# Exploring a minibinder for a putative pre-16S rRNA nuclease

The target is a putative pre-16S rRNA nuclease. Its binding site combines a strand and nearby loops with several helices, offering hydrophobic surface bordered by charged residues.

Target sequence: MRPGIRLGVDVGSVRVGLAASDPGGILATPVKTLDRDLQCEGDQGAIAEAVLERDVLEVVVGLPRSLSGREGPAAVGVRNYATSLAARISPTPVRLIDERLTTIDAHRNLRDSGVSGRARRAVVDQAAAVLILQAALDAEKSSGLPPGELVAGRKPRRPRSLRTKAGGCER

Starting minibinder, 71 residues: MRSFSLREALRYLRRHYPDFAEYFEFVMEVRDPRIKRLLVRKFERAYRAARGSMSPEARRALEELIRELRR

The binder's helix 2 lies against target L27 through P30 and reaches V123, Q126 and A127. Its helix 3 meets target residues including L110, L131, Q134 and D138.

All structures and binding changes here are computed predictions, unconfirmed by measurement. Each variant is made from, and compared with, the best design so far, called the parent.

## 1. D19Q

Would D19Q disrupt binding to the target?

Result: No, it enhances predicted binding. In helix 2, binder D19 only grazes target D22, L27 and T29, whereas Q19 rests against L27. The longer, neutral side chain may reach further while removing a negative charge near target D22. This variant becomes the parent.

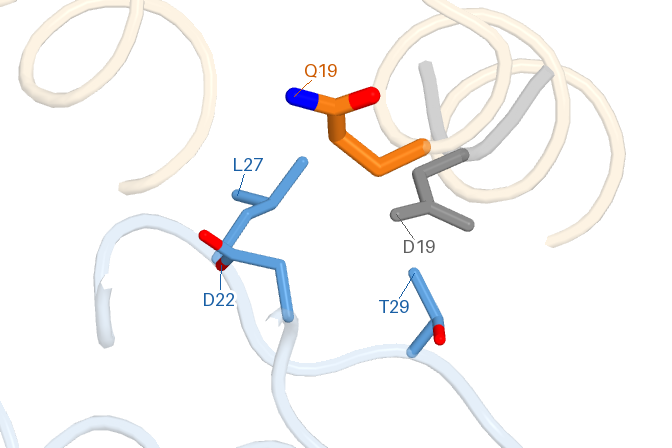
D19Q beside target D22, L27 and T29, with the old side chain gray, the new one orange and target residues blue. The close-ups each come from a single predicted structure, whose polar contacts are dashed; the discussion ignores those that don't recur across predictions.

## 2. E22K + F26R

So if I introduce E22K + F26R, does binding go down?

Result: Yes, predicted binding drops sharply. In the parent's helix 2, E22 contacts target T29, and F26 sits among target P30, V123, Q126 and A127. The variant cannot be placed reliably. Burying arginine in that largely nonpolar patch is a plausible cause, though the charge reversal at 22 may contribute.

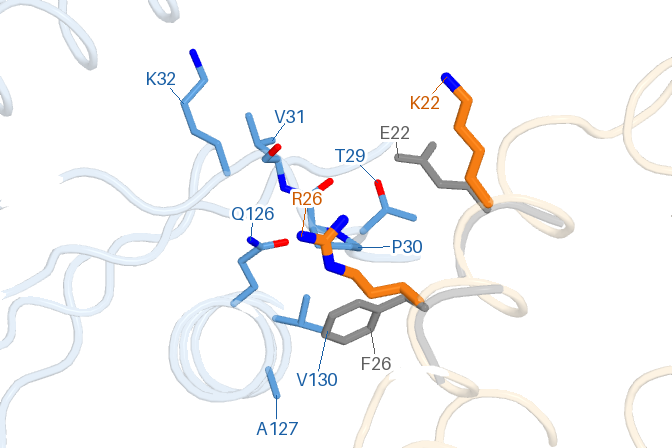
E22K + F26R laid onto the parent's pose, near target T29, P30, Q126 and A127.

## 3. E22N + Y23R + A46I

I'm deciding whether to order E22N + Y23R + A46I. Does it bind better or worse than the parent?

Result: Far worse, by prediction. The parent's Y23 covers target L27, A28 and T29, its E22 meets T29, and its A46, in helix 3, skims I26 and L27. No dependable binding arrangement emerges for the variant. Losing the aromatic ring or crowding position 46 could be responsible, but the three effects cannot be separated.

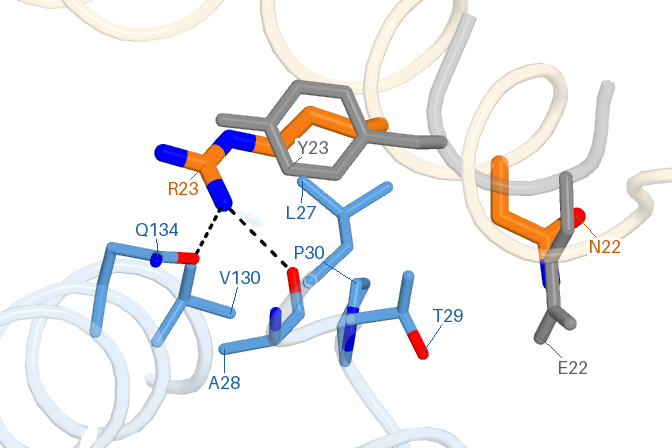
E22N + Y23R near target L27, A28, T29 and P30.

## 4. R34G + L39R + K42M

Tell me plainly: does R34G + L39R + K42M help or harm binding?

Result: It harms predicted binding severely. Along the parent's helix 3, R34 contacts target H107, L39 lies against V130 and L131, and K42 meets Q134 and forms a salt bridge with D138. The variant's placement is uncertain. It puts a charge at a hydrophobic contact and removes the bridging lysine, either of which might matter.

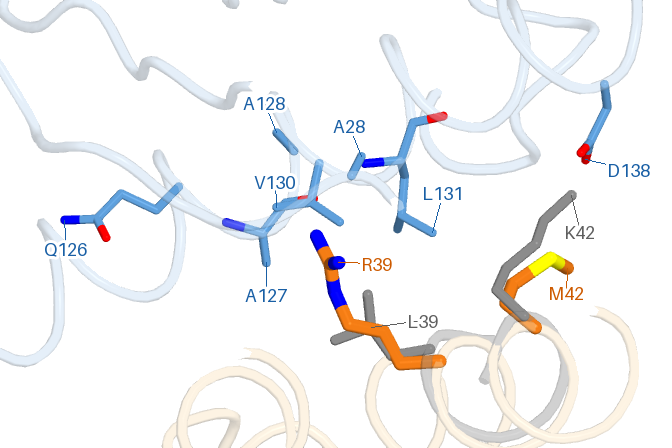
L39R + K42M laid onto the parent's pose, near target V130, L131 and D138.

## 5. R31D

Would R31D disrupt binding?

Result: No, modelled binding improves. Binder R31, in the loop between helices 2 and 3, lies against target R120, bringing positive charges together. D31 forms a salt bridge with R120 instead, and trading repulsion for attraction probably explains the gain. R31D is carried forward.

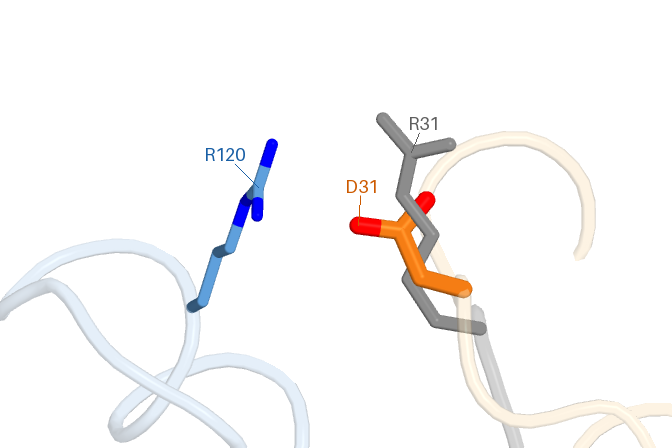
R31D beside target R120.

## 6. R34G + K42N

If I introduce R34G + K42N, does binding go down?

Result: No, it is predicted to go up. Binder position 34 gives up a faint contact with target L110. Binder N42 still meets target Q134 but lacks lysine's salt bridge to D138. Binder Y23 also loses target A28, and L39 loses V130, so the contacts do not explain the gain. Both mutations join the parent. Their success makes L39R the likelier culprit in variant 4.

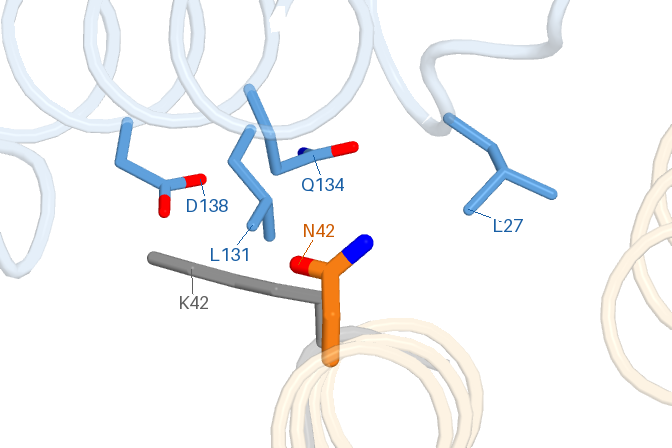
K42N near target L131, Q134 and D138.

## 7. F26L

Before I order F26L, does it bind better or worse than the parent?

Result: Worse; predicted binding drops. Leucine keeps target P30 and A127 and adds V130, but loses V123 and Q126. Binder E29 picks up target V123, while binder F20, Y23 and I35 lose contacts. The smaller, branched side chain seems unable to span the patch as the ring does.

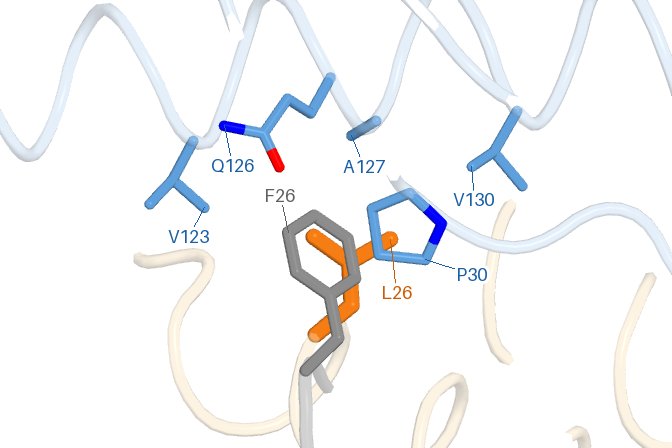
F26L among target P30, V123, Q126, A127 and V130.

## 8. E29P + L38K + A50K

Plainly, does E29P + L38K + A50K help or harm?

Result: It greatly harms computed binding. Binder position 29 loses its light touch on target V123, K38 keeps target L131 and adds T103, and K50 settles against target I26. Contacts elsewhere are both gained and lost. Proline may distort helix 2, and lysines may be costly beside hydrophobic residues, but no single mutation can be blamed.

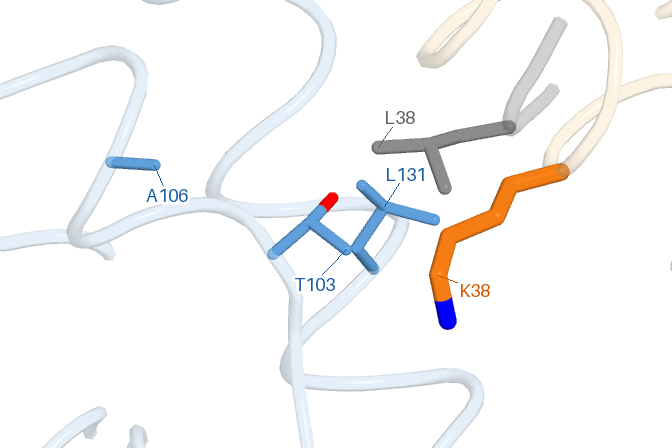
L38K near target T103, A106 and L131.

## 9. D32V

Would D32V disrupt binding to the target?

Result: No, predicted binding looks undisturbed. Binder loop residue D32 has no consistent target partner, and valine only brushes target V124, apparently too little to matter. The parent keeps D32.

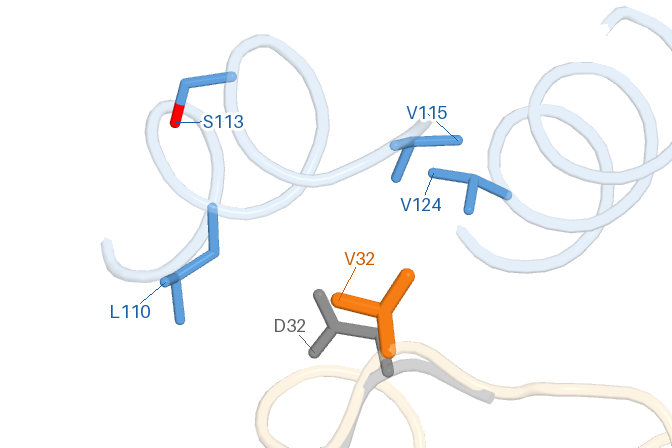
D32V near target L110, S113, V115 and V124.

## 10. F20Y

So if I introduce F20Y, does binding go down?

Result: Yes, it drops in the prediction. Binder F20, in helix 2, contacts target I26 and L27, while tyrosine keeps only L27. Binder I35 also trades target V124 for A106. The added hydroxyl may suit this nonpolar loop surface poorly, and F20 stays.

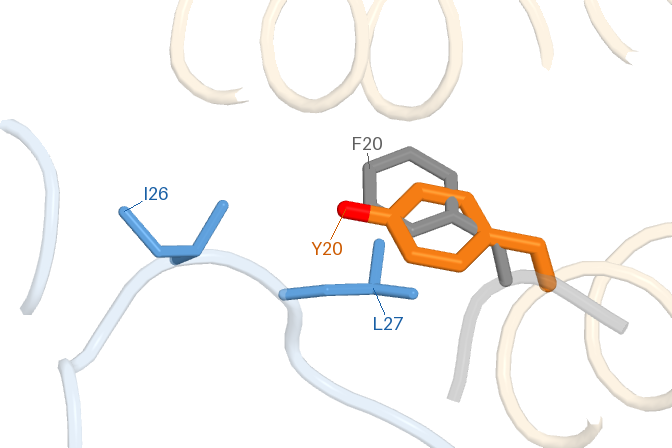
F20Y beside target I26 and L27.

## 11. Y23I + E29A + N42Q

I'm considering Y23I + E29A + N42Q. Does it bind better or worse than the parent?

Result: Worse; modelled binding falls. Binder I23 retains target L27 and T29 but loses V130, which binder L39 picks up. Positions 29 and 42 keep their partners, while binder F20 loses target I26. Isoleucine's shorter reach is a reasonable suspect, although it is not tested alone.

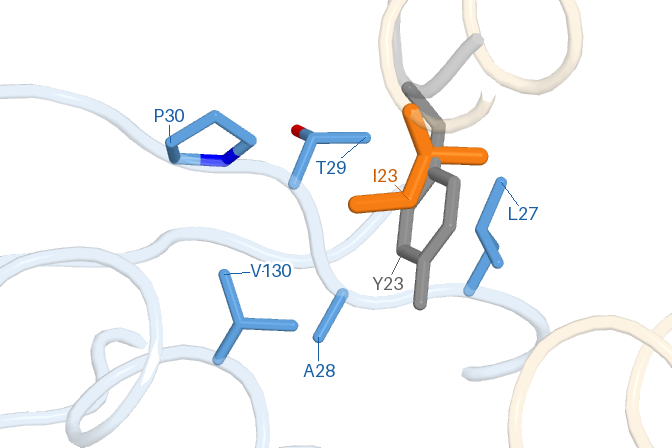
Y23I near target L27, T29 and V130.

## 12. F26L + L38M

Tell me plainly: does F26L + L38M help or harm?

Result: It harms predicted binding. Binder L26 again exchanges target V123 and Q126 for V130, and F20 loses target I26. Binder M38 keeps target L131 and adds T103, I104 and H107. That wider reach apparently cannot offset F26L, and the effect of L38M alone remains unknown.

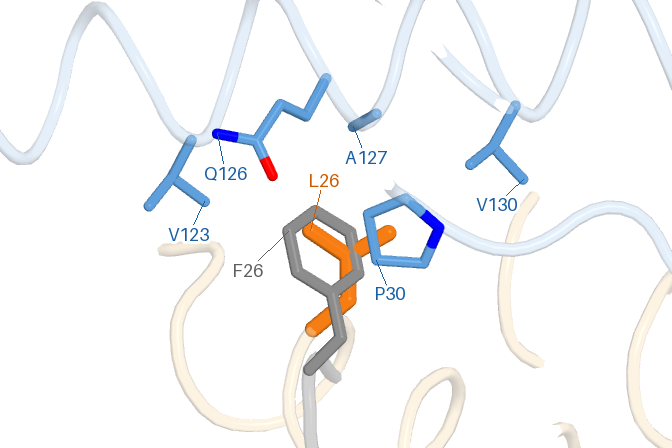
F26L with target P30, V123, Q126, A127 and V130.

## 13. N42L

Would N42L disrupt binding?

Result: Yes, binding is predicted to weaken. Both side chains touch target Q134, but leucine offers no polar group to its amide. The distant salt bridge between binder D31 and target R120 also disappears. Either change could contribute, and N42 stays.

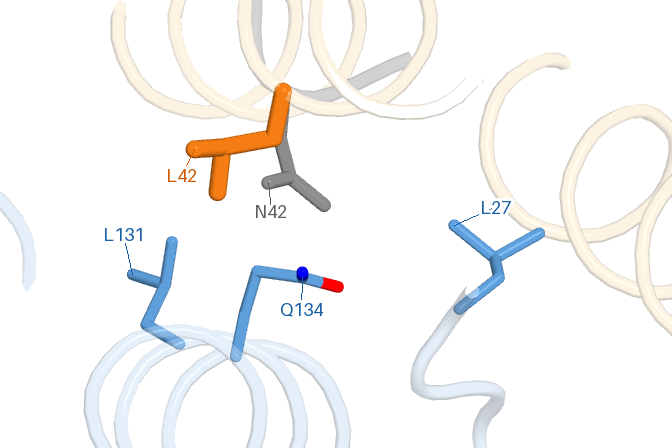
N42L near target L27, L131 and Q134.

## 14. L39D

If I introduce L39D, does binding go down?

Result: Yes, computed binding drops steeply. Binder L39 rests on target L131, and with aspartate there the complex has no reliable arrangement. Burying a short, charged side chain against hydrophobic surface is probably too costly, consistent with variant 4, which carries the opposite charge here.

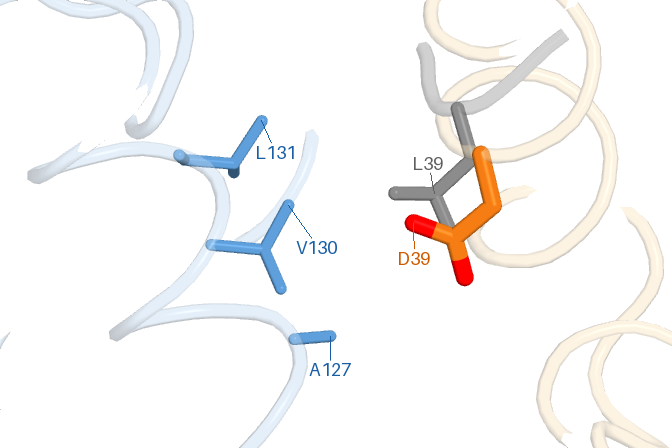
L39D near target A127, V130 and L131.

## 15. D31R + R45K + A49T

I'm deciding whether to order D31R + R45K + A49T. Does it bind better or worse than the parent?

Result: Better; predicted binding improves. In helix 3, binder A49 scarcely reaches target K141, whereas T49 hydrogen-bonds to it and contacts I26. Binder K45 preserves the salt bridge to target D138, while R31 again faces the like charge of target R120. Binder Y23, D32 and L39 gain target A28, L110 and V130 respectively, as F20 loses I26 and I35 loses V124.

Threonine's hydroxyl and methyl groups suit this mixed surface and may help outweigh the lost bridge at 31, though no mutation can be credited individually. All three are carried forward.

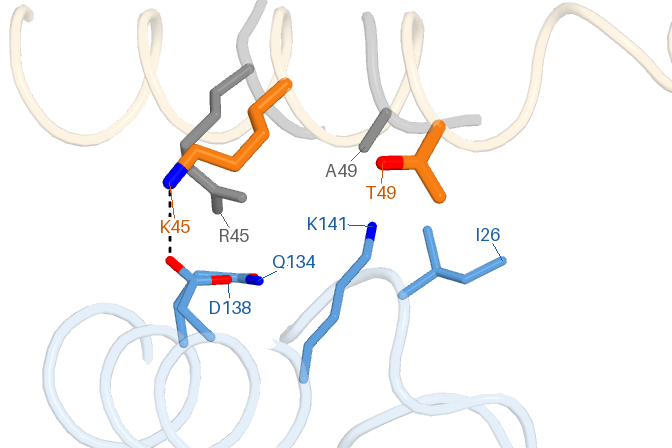
R45K + A49T near target I26, D138 and K141.

## 16. F26N + G34Q

Plainly, does F26N + G34Q help or harm?

Result: It harms predicted binding badly. Binder N26 keeps only a trace of contact with target P30, Q34 meets target L110, and the binder shifts position. Despite new contacts, including a salt bridge from binder D32 to target R120, binder I35 and L39 lose target H107 and L131. Losing the aromatic anchor is the likely cause, though G34Q may contribute. The parent stands.

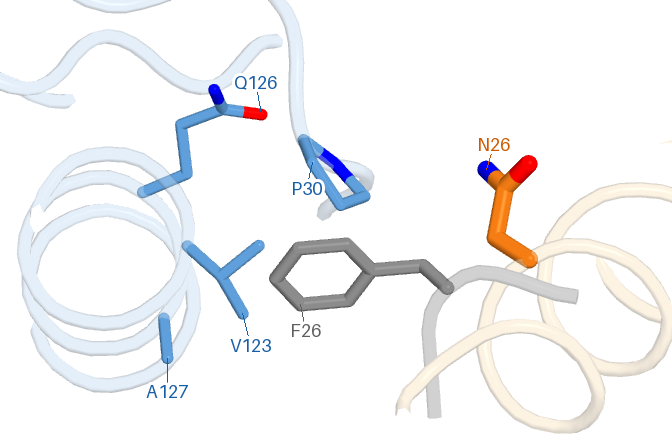
F26N among target P30, V123, Q126 and A127.

## What does this target want from a binder?

The best design is variant 15, which differs from the start by D19Q + R34G + K42N + R45K + A49T. It is predicted to bind far better than the starting design, with a confidently modelled interface.

Final sequence: MRSFSLREALRYLRRHYPQFAEYFEFVMEVRDPGIKRLLVRNFEKAYRTARGSMSPEARRALEELIRELRR

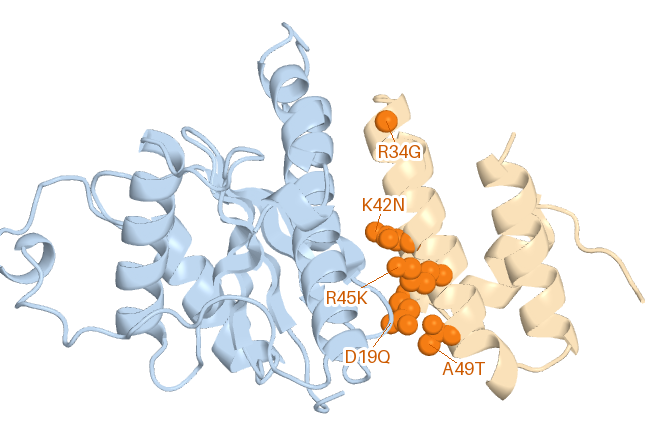
The final complex, with the target pale blue, the binder pale orange and side chains that differ from the start as orange spheres.

The predictions favor an aromatic face on binder helix 2: F20 against target L27, Y23 across L27 to T29, and F26 among P30, V123, Q126 and A127. Single mutations support phenylalanine at 20 and 26, while the case for Y23 rests on combinations. On helix 3, they favor hydrophobic L39 against target V130 and L131, with binder I35 and L38 alongside.

Around that core, they favor neutral polar side chains: binder Q19 near target D22 and, as parts of combinations, N42 at Q134 and T49 between I26 and K141. Binder position 45 keeps a positive charge facing target D138. Aspartate at 31 improves predicted binding on its own but is untested alongside K45 and T49.

The predictions argue against a charge at binder position 39, a smaller or polar side chain at 26, tyrosine at 20 and leucine at 42. Proline in helix 2 and lysines against hydrophobic patches are also suspect, though less certainly.